# Side-chain replacements in a minibinder against a bacterial polyketide cyclase family protein

The target is a bacterial polyketide cyclase/dehydrase/lipid transport protein, or possibly one domain of it.

Target sequence: METIEKSIEVEQPIRSVYNQWTQFESFPLFMEGVKSVRQVTDKRLQWHVEIAGITKIWEADIVEQIPDSRIAWHSTSGAVNNGQVLFESLAPDRTLVTLILNYETEGALEKVGDALGLVSLRIQGDLRRFKDTIEKRTTPAQGWRGEIEDGQINPPD

Starting minibinder, 67 residues: SELEELQKTLAGYQKHLKWVLQYMYKQDNSPLPLTPDERREATKLRDRAIKMIAKLKRQVAEAIKNQ

Structure prediction before any mutation:
């Protein structure tokens, strides 16, 4: 089990930053090598990633989602990819985003070289691209404001 | 076998090098290029992969020779 933790400060209000993150199907716009994300249900996501000729497909369930605070997920099939994203307001127009990923390497190919360094470099770049995307917005981002606790969905009002 | 394991390891580093080079090239041609810290990290990954590929190629050649 490998753990990567990366943070970035985004010059936007926490509500807008969090709302943008809930738009999972938009992730190919900033995440390197992500071909698609399909949101099958309020908590079930399907990921399709192609990097350096390697295809990875997995499903994940969101197990915790609290507006303006955190989103946590566990993979349910395919590649092991668990993690969470945390949001903290540093100032009215400044948000700290922390991404924590837990994954297991598969096969000899993923255990070779600096696999952790490659993933870490990509994640750092993806967070910078997310920051660039949201900071270019002229209106607050919209998003799903429901809660998920222990895998149970509590829809918005 | 030892030769098969060496060949798998070599292929892995070759793929890592390819990815790092493609990533650096793509970012250098984008409006959001690598920061100095990111470039330093990518350079370390590149250089380590180059060094390991050279070492592994010698080990594969030696393993073939000893068959």
């Amino acid at each position: 089990m490998e753990t990567i933790e990366k943070s970035i400060e985004v010059e936007q209000p926490i509500r807008s930053v969090y709302n943008q993150w809930t738009q999972f199907e938009s992730f190919p716009l900033f995440m390197e090598g992500v071909k698609s994300v399909r949101q099958v249900t309020d908590k079930r996501l399907q990921w399709h990633v192609e990097i350096a000729g390697i295809t990875k497909i997995w499903e994940a369930d969101i197990v915790e989602q609290i507006p303006d605070s955190r989103i946590a997920w566990h993979s349910t099939s395919g590649a092991v990819n668990n993690g969470q994203v945390l949001f903290e307001s540093l100032a009215p127009d400044r948000t700290l985003v922390t991404l924590i990923l837990n994954y297991e390497t598969e096969g000899a190919l993923e255990k070779v070289g600096d696999a952790l360094g490659l993933v870490s470099l990509r994640i750092q770049g993806d967070l910078r691209r997310f920051k660039d995307t949201i900071e270019k917005r002229t209106t607050p981002a919209q998003g799903w404001r429901g809660e998920i606790e222990d895998g149970q969905i509590n829809p918005p009002d | 076998s030892e030769l098969e394991e060496l060949q798998k390891t070599l292929a892995g580093y070759q793929k890592h090098l390819k990815w790092v080079l493609q990533y650096m090239y793509k970012q250098d041609n984008s409006p959001l290029p690598l920061t100095p810290d990111e470039r330093r990290e990518a350079t370390k990954l590149r250089d380590r992969a180059i060094k390991m590929i050279a070492k592994l190629k010698r080990q594969v050649a030696e393993a073939i020779k000893n068959q």

All structures here are predicted, and every change in binding is a computational model's estimate rather than a measurement.

## The Arg128 contact and the binder's first helix

Round 1 puts aspartate in place of Glu38, a residue of the binder's second helix that lies against the target's Gln124 and forms a salt bridge with its Arg128. Computed binding goes down sharply. The variant cannot be placed reliably on the target, so no contacts explain the result, though aspartate may be too short to reach the arginine.

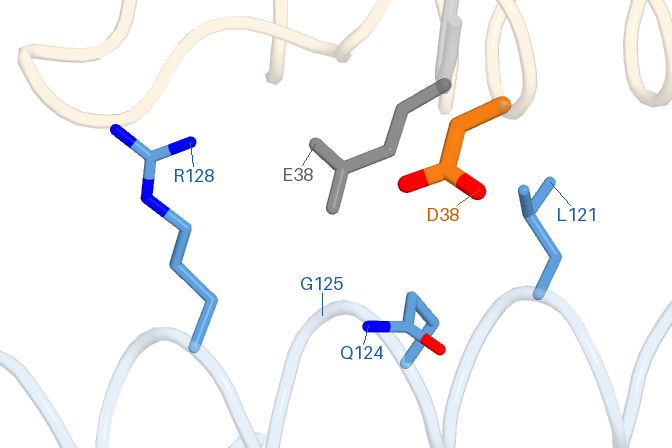
Aspartate (orange) in place of binder Glu38 (gray), with target Leu121, Gln124, Gly125 and Arg128 in blue. Only one of the repeated predictions is pictured each time, with dashes for its possible hydrogen bonds; the description keeps to bonds found in a majority of the models.

In the binder's first helix, His16 touches target Val112, Gly113, Ala115 and Leu118 and hydrogen-bonds to the Val112 backbone. With tyrosine in its place in round 2, computed binding stays about level. The tyrosine trades Val112 for target Leu109 and Asp114, bonding to the Asp114 backbone instead, so gains and losses plausibly cancel.

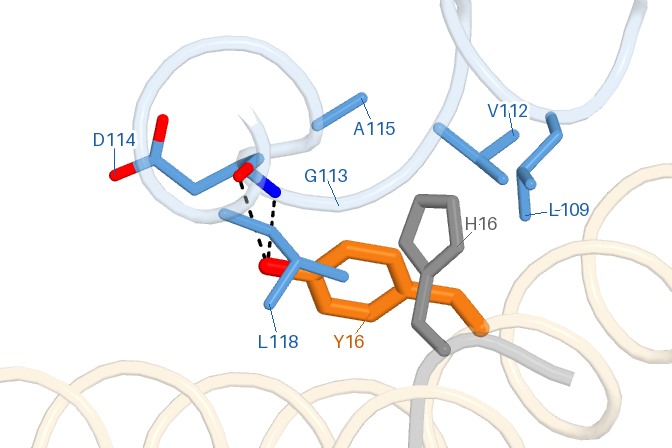
Tyrosine in place of binder His16, with target Leu109, Val112, Asp114 and Leu118.

Round 3 tries glutamine in place of Tyr13, a first-helix residue that rests on target Val112 and Gly113 and hydrogen-bonds to the latter's backbone. Computed binding hardly moves, and the starting design remains the current lead. Glutamine keeps only the Val112 contact, which suggests that the hydrogen bond is dispensable.

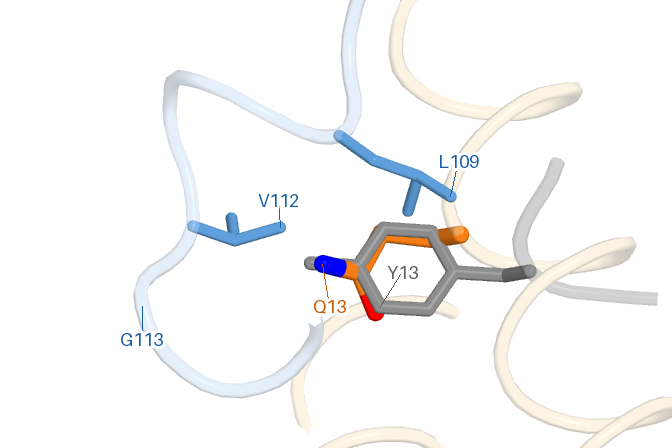
Glutamine in place of binder Tyr13, with target Leu109, Val112 and Gly113.

Lys15, on the same binder helix, leans against target Leu109, and round 4 puts leucine in its place. Computed binding goes up sharply, and this variant becomes the current lead. Leucine also touches Leu109, while binder Trp19 shifts from target Ile51 to Ile54 and Leu109, and binder Thr9 reaches target Lys111. A nonpolar side chain probably suits this hydrophobic patch better than lysine, whose charge is costly to shield from water.

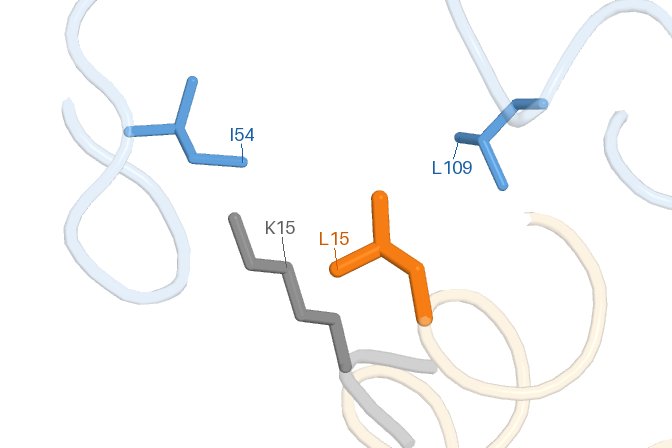
Leucine in place of binder Lys15, with target Ile54 and Leu109.

## Around the target's Val112 to Asp114 loop

Round 5 places asparagine at Leu45, where the binder's second helix meets target Asp114, Gly117 and Leu118. Computed binding goes down by a large margin. Asparagine hydrogen-bonds to the Asp114 backbone but gives up the leucine's packing. Since glycine has no side chain, the surface at Gly117 likely needs nonpolar bulk from the binder to cover it.

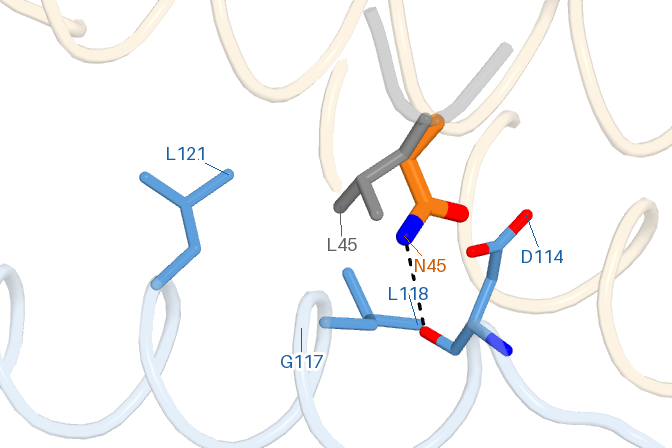
Asparagine in place of binder Leu45, with target Asp114, Gly117, Leu118 and Leu121.

Gly12 of the binder's first helix only grazes target Ala108, Leu109 and Val112. When round 6 puts phenylalanine in its place, computed binding goes down. The ring reaches target Lys111 and Ala115, but binder Thr9 loses Lys111, and binder Tyr13 leaves Val112 and Gly113 for Asp114. The added bulk appears to displace its neighbors.

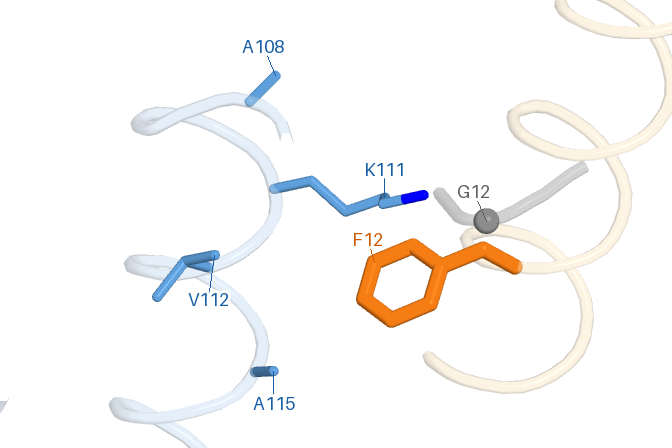
Phenylalanine in place of binder Gly12, with target Ala108, Lys111, Val112 and Ala115.

Round 7 returns to tyrosine in place of His16, now in the Leu15 binder, where the histidine touches target Val112 and Ala115. Here computed binding goes down. Tyrosine adds target Leu109, Asp114 and Leu118 and bonds to the Asp114 backbone, while binder Leu45 loses its contact with Asp114. That loss may contribute, and the contrast with round 2 suggests that a replacement's effect depends on the surrounding sequence.

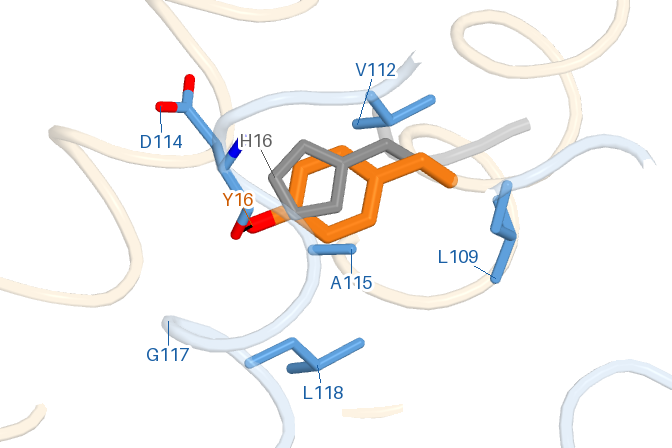
Tyrosine in place of binder His16, with target Leu109, Val112, Asp114, Ala115 and Leu118.

In round 8, lysine takes the place of binder Leu45, which covers target Asp114, Gly117 and Leu118. Computed binding goes down steeply. Lysine still touches Gly117 and Leu118 and forms a salt bridge with Asp114, but binder Arg48 loses its own bridge to that aspartate. Taken with the asparagine result, this suggests that the site tolerates polar groups poorly even when they find a partner.

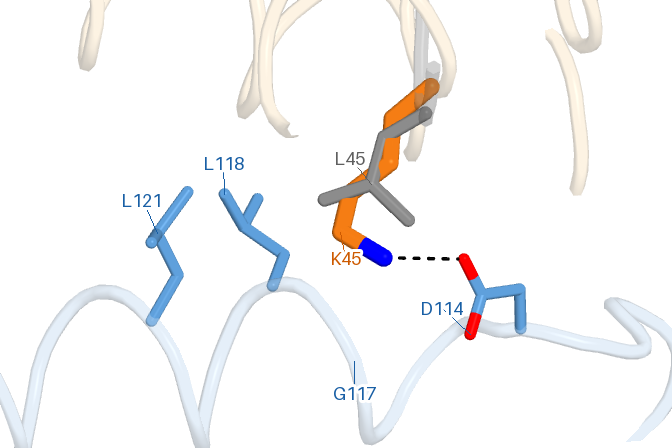
Lysine in place of binder Leu45, with target Asp114, Gly117, Leu118 and Leu121.

Binder Tyr13 rests on target Val112 and bonds to the Gly113 backbone in the current lead. Arginine in its place, in round 9, sends computed binding far down. It keeps Val112 and loses the hydrogen bond, but so does glutamine at no evident cost. The likelier cause is disturbance along the helix, as binder Thr9, His16 and Trp19 lose target Lys111, Ala115 and Leu109, respectively.

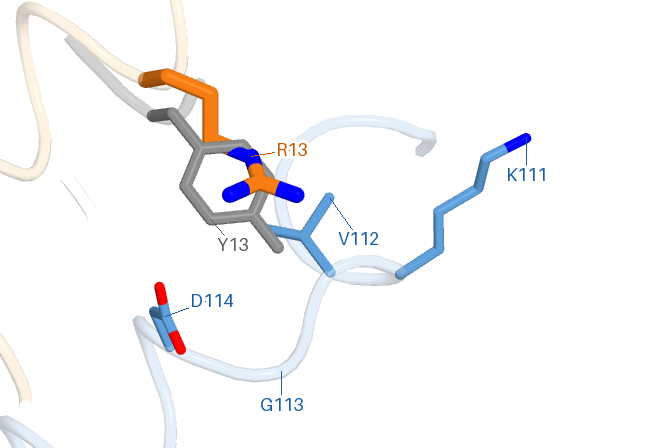
Arginine in place of binder Tyr13, with target Lys111, Val112, Gly113 and Asp114.

## Charged contacts and the surface around target Leu109

Round 10 puts lysine in place of binder Glu38, which now lies against target Leu121 and pairs with Arg128. Computed binding goes down. The Leu121 contact survives, but the salt bridge is gone, as are binder Thr35's contact with Arg128 and binder Lys26's bridge to target Glu32. A positive charge is probably unwelcome beside the arginine.

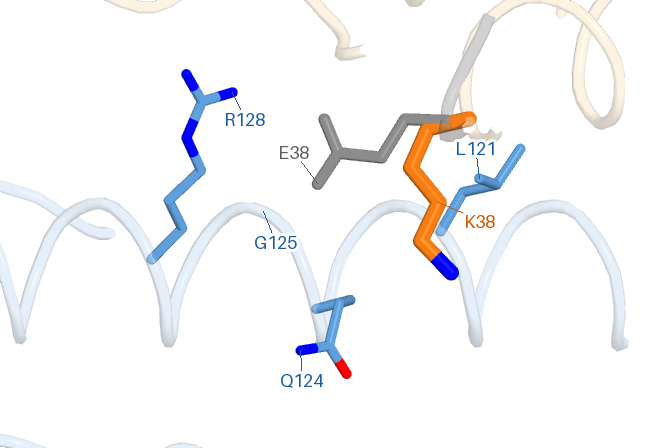
Lysine in place of binder Glu38, with target Leu121, Gln124, Gly125 and Arg128.

Round 11 tests alanine in place of binder Gly12, at the fringe of target Ala108, Leu109 and Val112. Computed binding is essentially unchanged, and the glycine stays. Alanine merely brushes target Ala108, Lys111 and Val112, while binder Leu15 loses Leu109. There seems to be room for a methyl group, but no benefit from it.

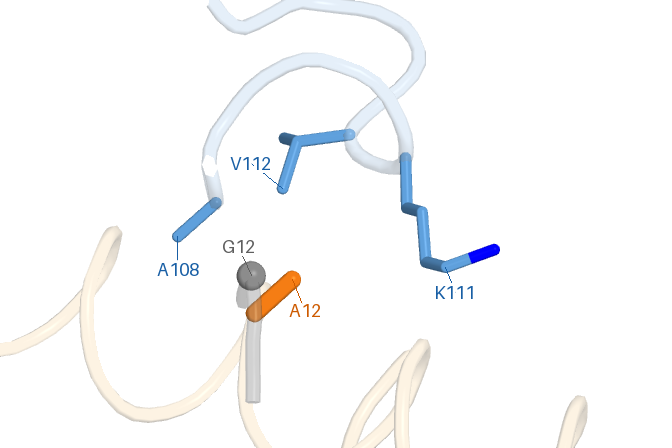
Alanine in place of binder Gly12, with target Ala108, Lys111 and Val112.

Near the end of the binder's first helix, Lys26 lies along target Glu32 and forms a salt bridge with it. Round 12 puts tyrosine in its place, and computed binding goes down. The ring still touches Glu32, so the missing charge pair is the likely reason.

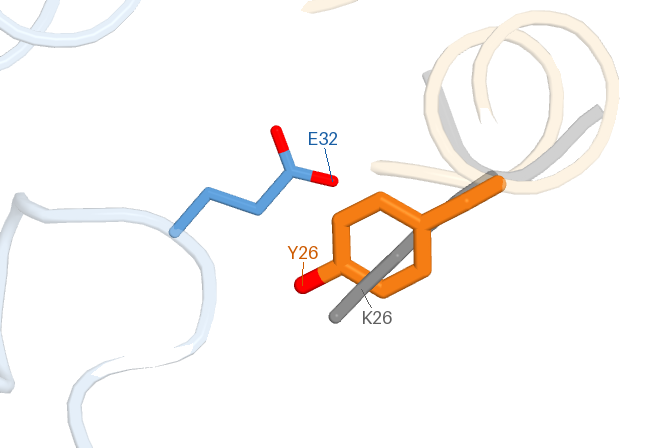
Tyrosine in place of binder Lys26, with target Glu32.

Round 13 tries methionine in place of Trp19, a first-helix residue in contact with target Ala52, Ile54 and Leu109. Computed binding goes up, and the variant carrying Leu15 and Met19 becomes the current lead. Methionine keeps Ala52 and Leu109 and exchanges Ile54 for Leu118, while binder Gln22 gains a hydrogen bond to the Ala52 backbone. A slim, flexible side chain may fit among these nonpolar residues more easily than a rigid indole ring.

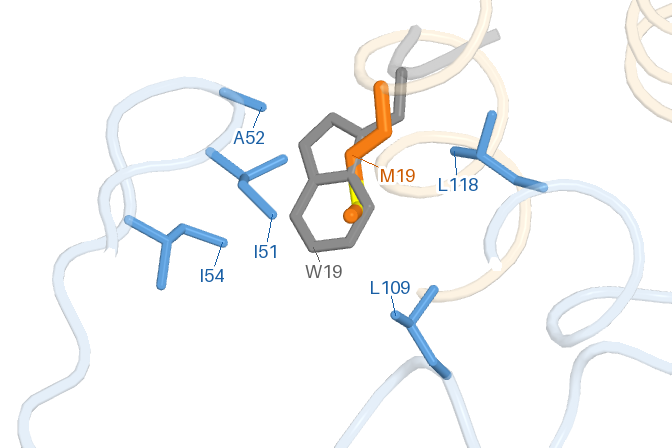
Methionine in place of binder Trp19, with target Ile51, Ala52, Ile54, Leu109 and Leu118.

## Along the target helix from Leu118 to Arg128

In round 14, asparagine stands in place of binder Glu38, the partner of target Leu121 and Arg128. Computed binding goes down. The neutral amide keeps Leu121 but cannot form the salt bridge, and a new hydrogen bond from binder Tyr23 to the Leu121 backbone apparently does not compensate. Together, aspartate, lysine and asparagine suggest that this position needs both glutamate's charge and its length.

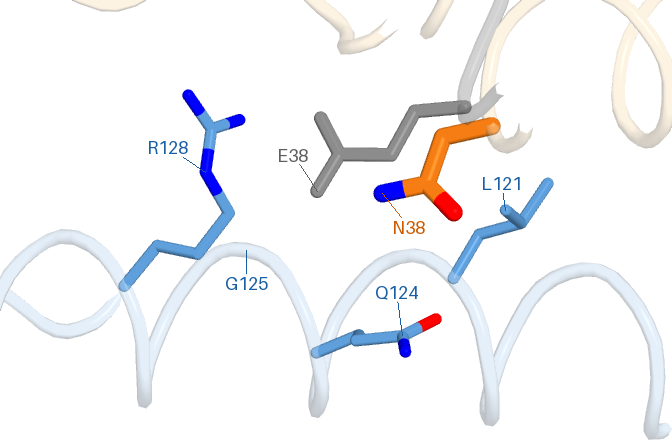
Asparagine in place of binder Glu38, with target Leu121, Gln124, Gly125 and Arg128.

Tyr23 of the binder's first helix spans target Glu32, Leu118, Leu121 and Arg122. With glutamate in its place in round 15, computed binding goes down sharply. The glutamate keeps Leu118 and forms a salt bridge with Arg122, but it loses Leu121 and sits near the negative charge of Glu32. Binder Gln22 also loses its bond to target Ala52. Repulsion and lost packing probably outweigh the new bridge.

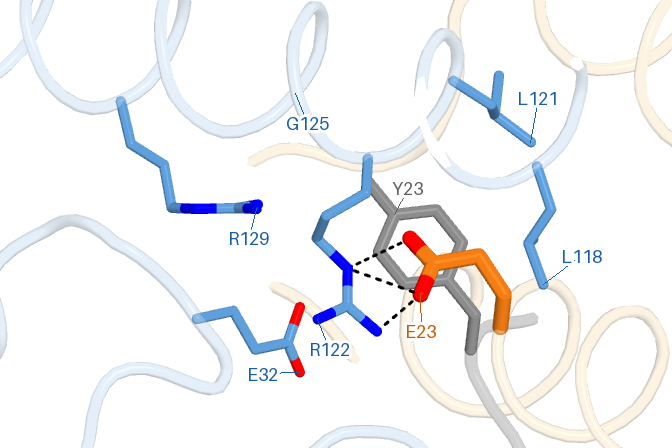
Glutamate in place of binder Tyr23, with target Glu32, Leu118, Leu121 and Arg122.

Round 16 puts phenylalanine in place of binder His16, which touches target Val112 and Ala115. Computed binding holds roughly steady, so histidine is retained. The ring adds target Asp114 and Leu118, but the bond from binder Gln22 to target Ala52 disappears, perhaps offsetting the extra packing.

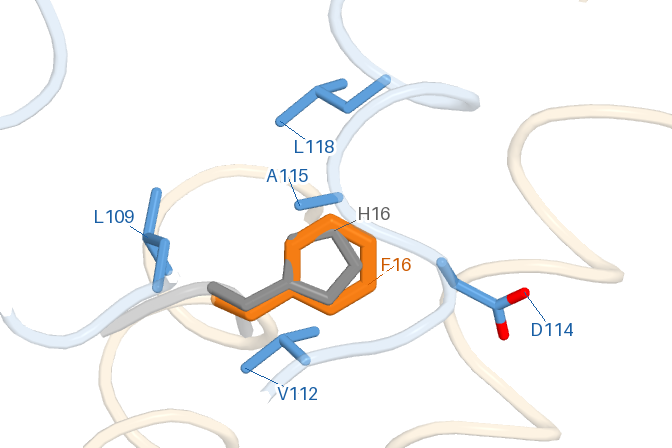
Phenylalanine in place of binder His16, with target Val112, Asp114, Ala115 and Leu118.

Pro33, in the loop between the binder's helices, hydrogen-bonds through its backbone to target Arg128. Glutamine in its place, in round 17, leaves computed binding about the same and is not carried forward. The bond persists, presumably because it does not depend on the side chain.

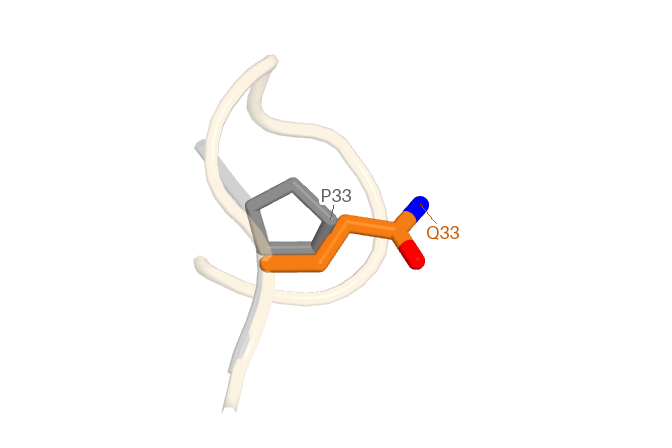
Glutamine in place of binder Pro33, with no target residue near enough to be drawn.

## The interface as a whole

The highest-ranked design in the series has leucine in place of Lys15 and methionine in place of Trp19. Its computed binding is far above that of the start, and its interface is predicted with confidence.

Final sequence: SELEELQKTLAGYQLHLKMVLQYMYKQDNSPLPLTPDERREATKLRDRAIKMIAKLKRQVAEAIKNQ

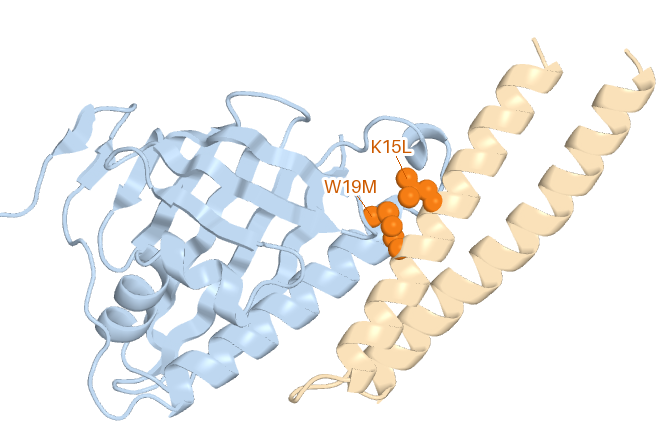
The final complex, with the target pale blue, the binder pale orange, and binder Leu15 and Met19 as orange spheres.

The predictions favor a binder with a nonpolar center. Leucine at 15 and methionine at 19 together cover target Ala52, Ile54, Leu109 and Leu118. Tyrosine at 23 extends that cover to target Leu121 and Arg122, and leucine at 45 lies over target Gly117 and Leu118.

Around this center, they favor complementary charges, above all glutamate at 38 facing target Arg128. Lysine at 26 is preferred to tyrosine, although its bridge to target Glu32 is not among the final design's predicted contacts. Other binder positions allow some freedom in the backgrounds tested: alanine at 12, glutamine at 13 or 33, and phenylalanine at 16 each make little difference.

The predictions disfavor a bulky ring at 12, arginine at 13, tyrosine at 16 alongside Leu15, a negative charge at 23, a shorter, neutral or positive side chain at 38, and a polar one at 45. In these models, a new hydrogen bond or salt bridge does not repay the loss of a well-fitted hydrophobic side chain.